# Fitting a minibinder to a Roadblock/LC7 domain

The binder covers a largely helical surface of a Roadblock/LC7 domain-containing protein from Salarchaeum. Valine, phenylalanine and methionine form a hydrophobic patch there, bordered by acidic and polar side chains and by arginines. The binder is a helical miniprotein of 63 residues. All structures and changes in binding described here are predictions, not measurements.

Target sequence: MTELKGYADALREDVGETLRGVAIADLRAREFDVIYMREDIWELYSDETQQEIFEDAVFETMGMNRKEDLFEPLGGLEATVRVFEGGINVLAWADDHGVFVGLGRDEDAIPAAVRTANEIRETL

Starting binder: SNMDEFILDVGEYVLKTGDPKFKKKLIEQLEELLEYYKKSGNPKYESEIKVLEIVLKILKSSQ

Here is the predicted structure of the unmutated complex.
């Protein structure tokens, strides 16, 4: 039982079925450590697509300094939110790890998801 | 965060796993990042530039 599971459980209580998943990308292991995944979400993403999602997270991390330079008074970039027609992805990064929170298309869940992703990032 | 350590970790991962598709994409991204840091001229990126040059040399020679 980990502190990470506690964060995911609290988020699921808060936003219900809108929470699709919580995962941590470990770059050294080339693996996602899945903390929570709704059963139906497992079948949406092939291994090849999961690899491409991992690669995108790595490349987005590498571009963070450019964004921080553009918005220097705001300090470090901690998380990004991508809103798709069918869902919402929250990505937060620390040095060797990324935190992913997947949501359904409910914008009201975004603040809780961002808060949770940052809390998880800060424990890593 | 320490971007230079991140670049090293990703480079090491790619060398260990040998995924040629990801390696090619990574080389392209690292070249763009190196160009950005050099054009920036900001001394805070000196370590990242050094690491990028080393990692790119190793990745390109590992084919």
């Amino acid at each position: 039982m980990t502190e990470l599971k506690g964060y995911a459980d609290a988020l699921r209580e808060d936003v219900g079925e809108t929470l699709r998943g919580v995962a941590i990308a470990d770059l050294r292991a080339r693996e996602f450590d899945v903390i929570y995944m709704r059963e139906d979400i497992w079948e949406l993403y092939s291994d090849e697509t999961q690899q491409e999602i991992f690669e995108d997270a790595v490349f987005e991390t590498m571009g963070m300094n450019r964004k921080e330079d553009l918005f220097e008074p705001l300090g470090g970039l901690e998380a990004t939110v991508r809103v798709f027609e069918g869902g919402i992805n929250v990505l937060a990064w620390a040095d060797d790890h990324g935190v992913f929170v997947g949501l359904g298309r409910d914008e009201d869940a975004i603040p809780a998801a961002v808060r949770t992703a940052n809390e998880i990032r800060e424990t890593l | 965060s320490n971007m230079d350590e991140f670049i090293l970790d990703v480079g090491e991962y790619v060398l260990k796993t040998g995924d040629p598709k990801f390696k090619k994409k990574l080389i392209e991204q690292l070249e763009e990042l190196l160009e950005y840091y050099k054009k920036s001229g900001n001394p805070k990126y000196e370590s990242e530039i050094k690491v990028l040059e080393i990692v790119l040399k190793i990745l390109k020679s590992s084919q």

Each mutant is made from the best design so far and compared with it. Substitutions are always in the binder.

## The hydrophobic patch and its borders

What does V14A do to the binder's first helix, where Val14 has no steady contact with the target?

Result: It is predicted to be harmless, but brings no gain and is not kept. Alanine makes no steady contact either, which probably explains the indifference.

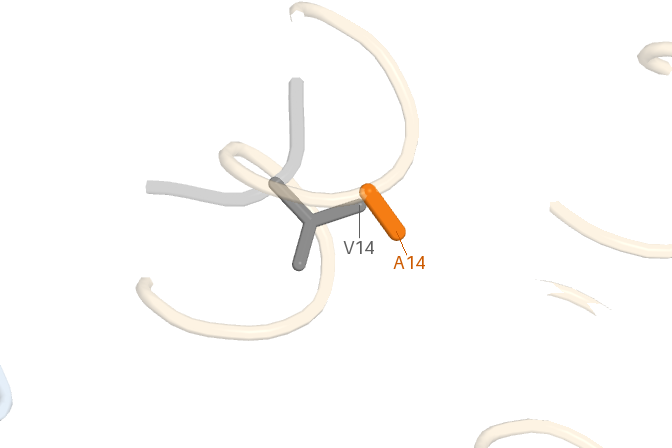
V14A, with the old side chain gray and the new one orange; target residues, blue in close-ups, are too distant to appear here. Only one of the repeated predictions is pictured each time, with dashes for its possible hydrogen bonds; only those that persist from model to model count as bonds in the text.

Binder Tyr45, in a loop, rests against target Asn65 and Asp69 and hydrogen-bonds to the latter. How does Y45K fare?

Result: The mutant is a far poorer predicted binder, with no reliable placement on the target. Lysine could in principle pair with aspartate, but charge apparently cannot replace the ring's packing and the hydroxyl's hydrogen bond.

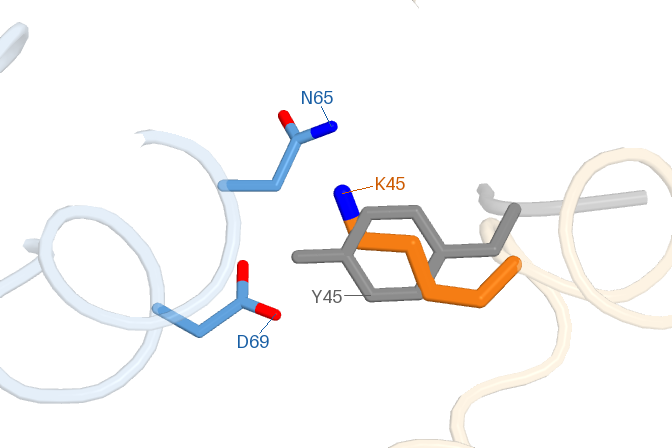
Y45K beside target Asn65 and Asp69.

In the binder's second helix, Phe22 lies against target Glu55 and Phe59. What follows from F22A?

Result: The modelled interface deteriorates sharply, and the binding mode becomes uncertain. A methyl group probably leaves empty the space where the ring met the target's phenylalanine.

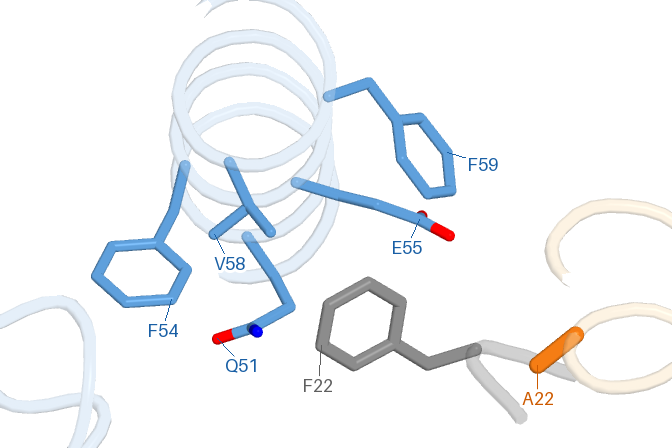
F22A with target Phe54, Glu55, Val58 and Phe59.

What about Y13N, in the first helix, where binder Tyr13 leans on target Arg30?

Result: Predicted affinity is about the same, so tyrosine stays. The asparagine touches target Ala29 and Arg30, hydrogen-bonding to the arginine and to the alanine's backbone. Binder Thr17 and Asp19 also engage Arg30, and binder Phe6 reaches target Arg28. These gains may only offset the lost ring, since polar groups must give up water to bond with each other.

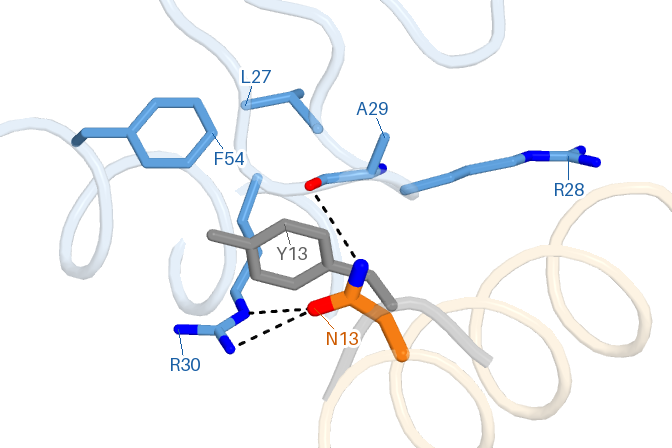
Y13N near target Arg28, Ala29, Arg30 and Phe54.

Binder Leu26, in the second helix, sits against target Phe59 and Met62. What is the effect of L26E?

Result: It is expected to reduce affinity greatly, and no dependable bound arrangement emerges. The likely cause is the cost of burying a carboxylate against nonpolar side chains.

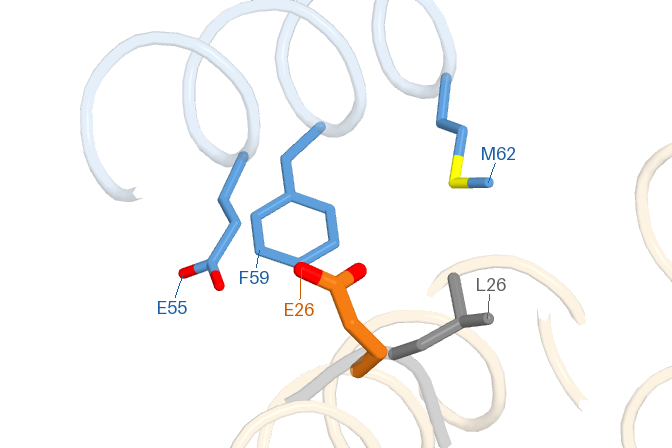
L26E overlaid on the earlier design's pose, with target Glu55, Phe59 and Met62.

## Behind and across the contact face

Leu52, in the binder's third helix, has no lasting contact with the target. How does L52T compare?

Result: The mutant is a better predicted binder and becomes the best design so far. Threonine has no lasting contact either, so the contacts do not explain the gain.

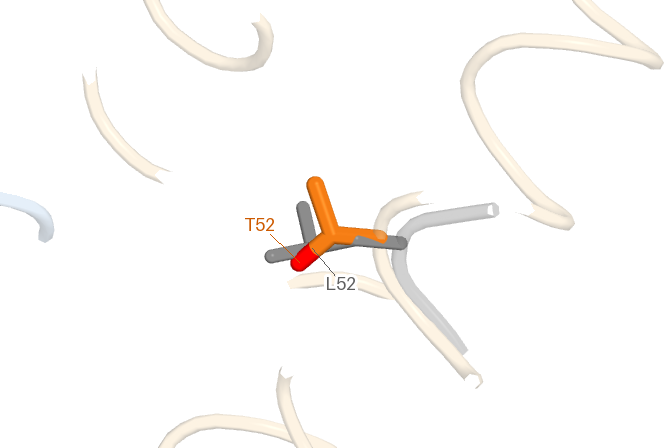
L52T, with no target residue near enough to draw.

Binder Phe6 touches target Leu27, Val58, Thr61 and Met62, and binder Leu26 meets Phe59 and Met62. Binder Tyr36 rests on target Arg66 and hydrogen-bonds to Asp69, with which binder Lys44 forms a salt bridge. What does F6Y/L26E/Y36D/K44Q do?

Result: The combination is predicted to be very harmful, leaving the binder without a convincing position. L26E was already damaging alone and could be sufficient here, so the other substitutions cannot be judged individually.

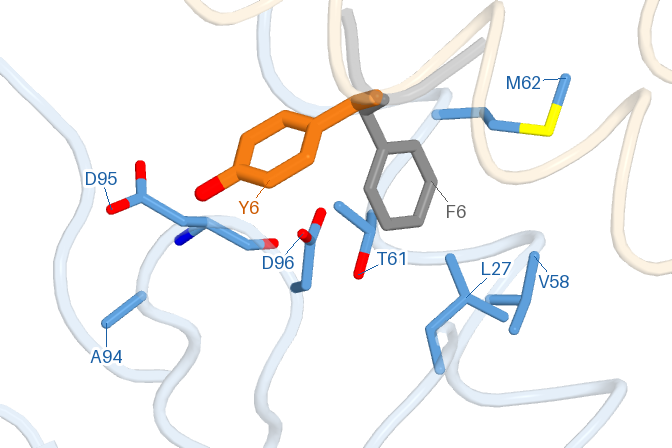
F6Y overlaid on the earlier design's pose, with target Leu27, Val58, Thr61 and Met62.

Binder Asn2 has no steady partner, while Tyr13 now touches target Arg30 and Phe54. Binder Gln29 and Leu33 meet target Phe59 and Met62, respectively. What happens with N2F/Y13N/Q29K/L33V?

Result: The modelled interface improves, and all four substitutions are carried forward. Binder Phe2 lies against target Thr61, Asp95 and Asp96, and binder Asn13 again hydrogen-bonds to Arg30 and the Ala29 backbone. Binder Lys29 spans target Phe59 and Met62, whereas Val33 only grazes Met62 and Gly63. Elsewhere, binder Glu5 and Phe6 engage target Arg28, and binder Thr17 bonds to Arg30. Broader packing may be responsible, but no single substitution can take the credit.

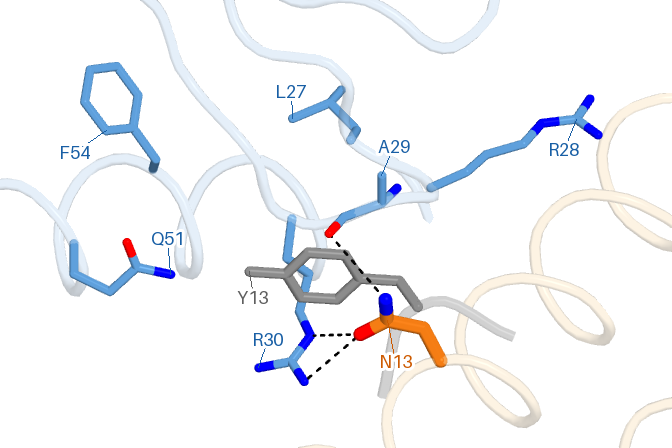
Y13N among target Leu27, Arg28, Ala29, Arg30 and Phe54.

## The rims of the interface

Binder Lys21 forms salt bridges with target Glu48 and Glu52, and binder Lys25 lies on Phe59. Binder Val33 skims target Met62 and Gly63, while Tyr45 contacts target Asn65 and Asp69. How does K21Y/K25V/V33Q/Y45N fare?

Result: A large reduction in affinity is expected, and the mutant cannot be placed with confidence. Losing Tyr45 is a plausible cause, given Y45K, though removing the charge of Lys21 may also matter.

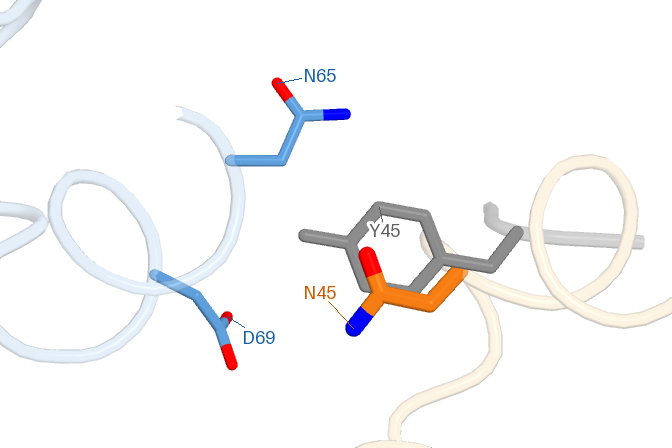
Y45N with target Asn65 and Asp69.

Binder Phe2 covers target Thr61, Asp95 and Asp96, and binder Glu5 pairs with Arg28. Binder Phe22 touches target Arg30, Glu55 and Phe59, and Tyr45 still meets Asn65 and Asp69. What comes of F2Y/E5A/F22E/Y45F?

Result: This is a much poorer predicted binder, with no trustworthy bound structure. F22E is a suspect, because it removes the same ring as F22A and would put negative charge near target Glu55. Y45F also deletes a hydrogen-bonding hydroxyl.

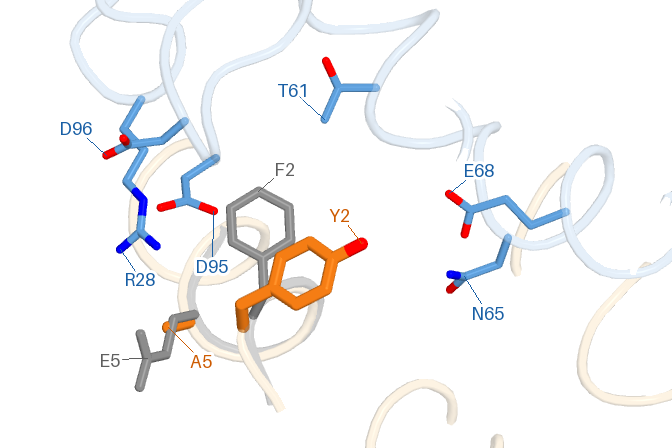
F2Y and E5A overlaid on the earlier design's pose, with target Arg28, Thr61, Asp95 and Asp96.

Binder Phe2 rests on target Thr61, Asp95 and Asp96, and binder Lys25 on Phe59. Binder Val33 brushes Met62 and Gly63, while its Ile54 has no steady target contact. What does F2N/K25R/V33L/I54K change?

Result: The set is predicted to be harmful. Binder Arg25 adds a salt bridge to target Glu55, binder Leu33 regains Met62, and binder Met3 reaches Asn65; Lys54 remains without a partner. However, Asn2 only just reaches target Arg28, and losing the phenylalanine's packing may outweigh those gains.

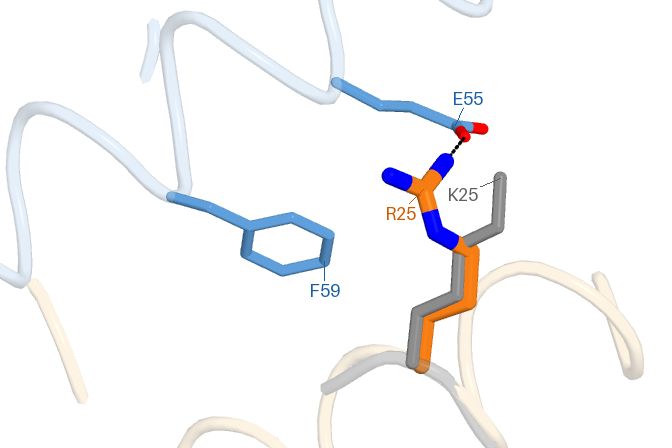
K25R next to target Glu55 and Phe59.

Binder Glu5 pairs with target Arg28, and binder Leu26 touches Phe59 and Met62. Binder Tyr37 and Tyr45 both rest on target Asn65, hydrogen-bonding to Asn65 and Asp69, respectively. What is predicted for E5S/L26I/Y37W/Y45H?

Result: The modelled interface deteriorates greatly, although many contacts survive. Binder Ser5 and His45 hydrogen-bond to target Arg28 and Asp69, respectively, and Ile26 keeps the leucine's partners. Binder Trp37 lacks the tyrosine's hydrogen bond and scarcely meets target Met62 and Asn65, while binder Asn13 loses target Ala29. Similar chemistry in a different shape may fit less well, though no one cause is isolated.

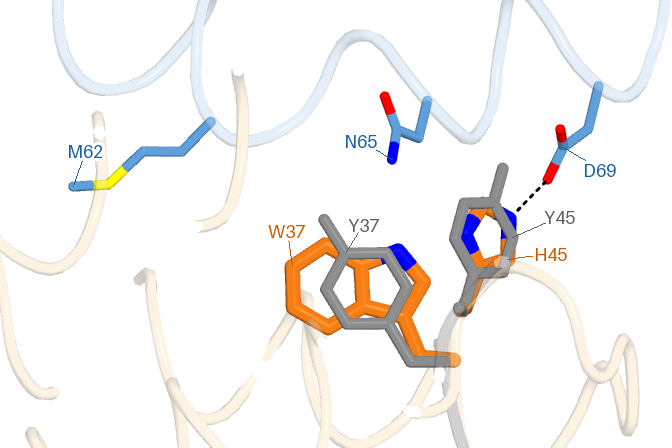
Y45H and Y37W with target Met62, Asn65 and Asp69.

## Along the target's helical face

Binder Lys25 touches target Phe59, and binder Lys29 touches both Phe59 and Met62. The binder's Lys16 and Glu35 have no steady target partners. How does K16E/K25R/K29A/E35D compare?

Result: It is expected to reduce affinity. Binder Arg25 stays on Phe59 and pairs with target Asp56, while Glu16 and Asp35 gain no partners. The new alanine keeps Phe59 but no longer reaches Met62, which may contribute to the loss.

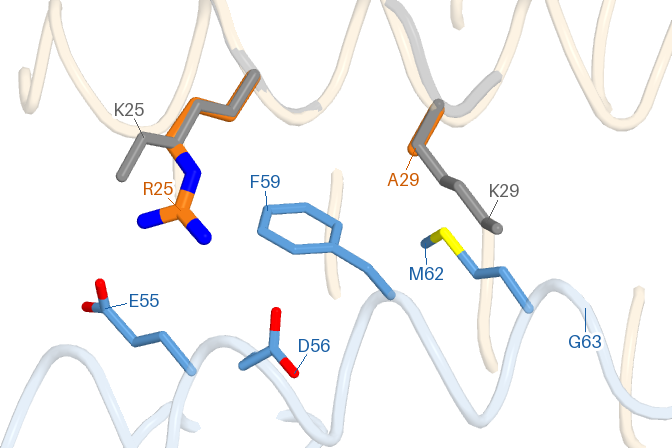
K25R and K29A with target Glu55, Asp56, Phe59 and Met62.

Near the start of the first helix, binder Met3 lies against target Met62. What does M3V do?

Result: The substitution is predicted to be very harmful. Valine touches target Asn65 instead. Binder Ile7 picks up target Met62, but binder Leu30 loses it, and the salt bridge from binder Glu5 to target Arg28 disappears. A short, branched side chain probably cannot match methionine's reach, altering how the helices sit.

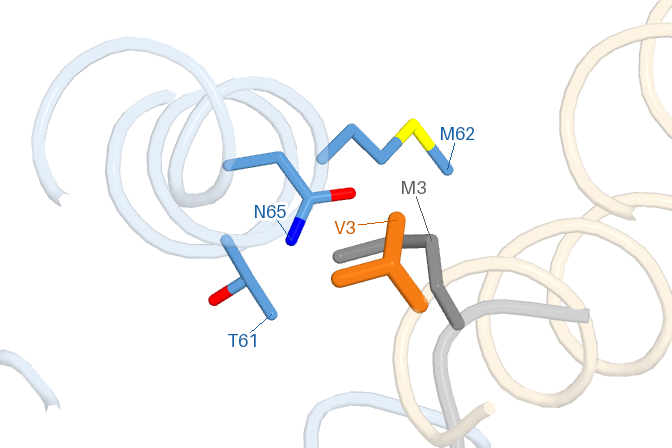
M3V beside target Thr61, Met62 and Asn65.

What happens with K29W, where the binder's lysine lies across target Phe59 and Met62?

Result: The mutant is a far poorer predicted binder. Tryptophan keeps both partners and adds a hydrogen bond to the Phe59 backbone, so the contacts do not account for the drop. Its rigid bulk may be hard to accommodate.

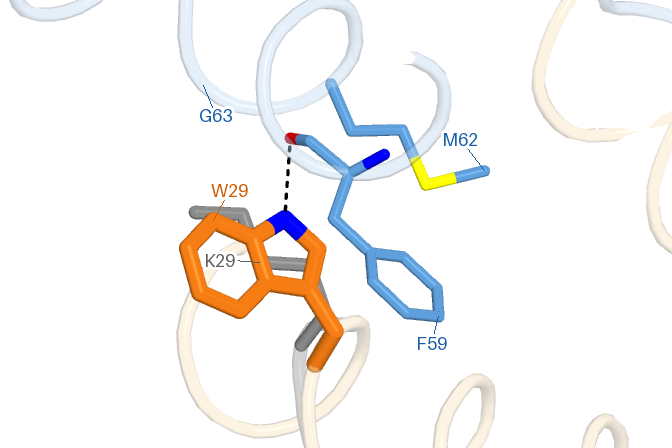
K29W with target Phe59, Met62 and Gly63.

Binder Asn13 hydrogen-bonds to target Ala29 and Arg30. Binder Lys25, Leu26 and Lys29 all touch target Phe59, the latter two also meeting Met62. What follows from N13F/K25R/L26A/K29R?

Result: The modelled interface deteriorates severely. Binder Phe13 trades the hydrogen bonds for packing against target Leu27, Arg30 and Phe54, and binder Ala26 loses Met62. Binder Arg25 pairs with target Glu55 and binder Arg29 bonds to the Phe59 backbone, but other links vanish, including binder Thr17 to Arg30 and binder Lys21 to Glu48. Thinner central packing and a disturbed polar rim could both contribute.

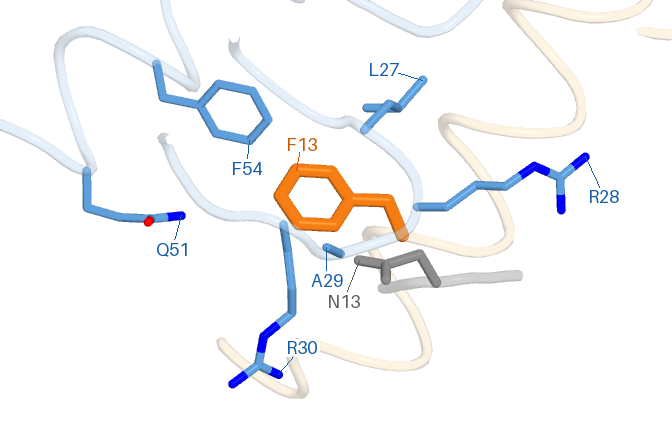
N13F among target Leu27, Ala29, Arg30 and Phe54.

Binder Asn42 sits in a loop without a steady target contact. What is the effect of N42K?

Result: Expected affinity is essentially unchanged, and the substitution is not kept. The lysine touches target Asp69 and forms a salt bridge with it. This may add little because binder Tyr36, Lys44 and Tyr45 already engage that aspartate.

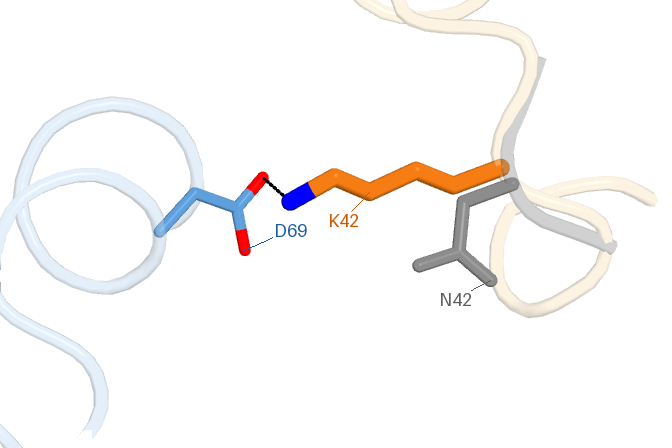
N42K beside target Asp69.

## The interface as a whole

The best design overall carries L52T together with N2F/Y13N/Q29K/L33V. It is a far better predicted binder than the starting design, and its interface is modelled with confidence.

Final binder: SFMDEFILDVGENVLKTGDPKFKKKLIEKLEEVLEYYKKSGNPKYESEIKVTEIVLKILKSSQ

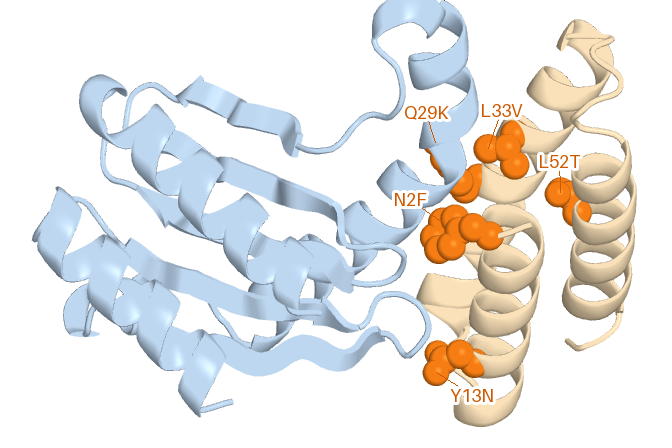
The final complex, with the target pale blue, the binder pale orange and side chains that differ from the start as orange spheres.

The predictions favor well-fitted nonpolar cover over target Val58, Phe59 and Met62. Single substitutions give the clearest support for the binder's long Met3, aromatic Phe22 and hydrophobic Leu26, with its Phe6, Val10 and Leu30 completing the surface. At binder position 29, flexible lysine is preferred to tryptophan.

At the rims, they favor binder Tyr45, which offers a ring and a hydroxyl by target Asn65 and Asp69, alongside binder Tyr36, Tyr37 and Lys44. Acidic and polar binder side chains meet target Arg28 and Arg30. Binder Phe2 and Asn13 have support only as part of a group, whereas Thr52 is predicted to help on its own from outside the interface.

The predictions argue against shortening the central hydrophobic side chains, burying a carboxylate among them or replacing Tyr45. An extra salt bridge or hydrogen bond does not by itself ensure better predicted binding, so the packing against target Phe59 and Met62 should be preserved first.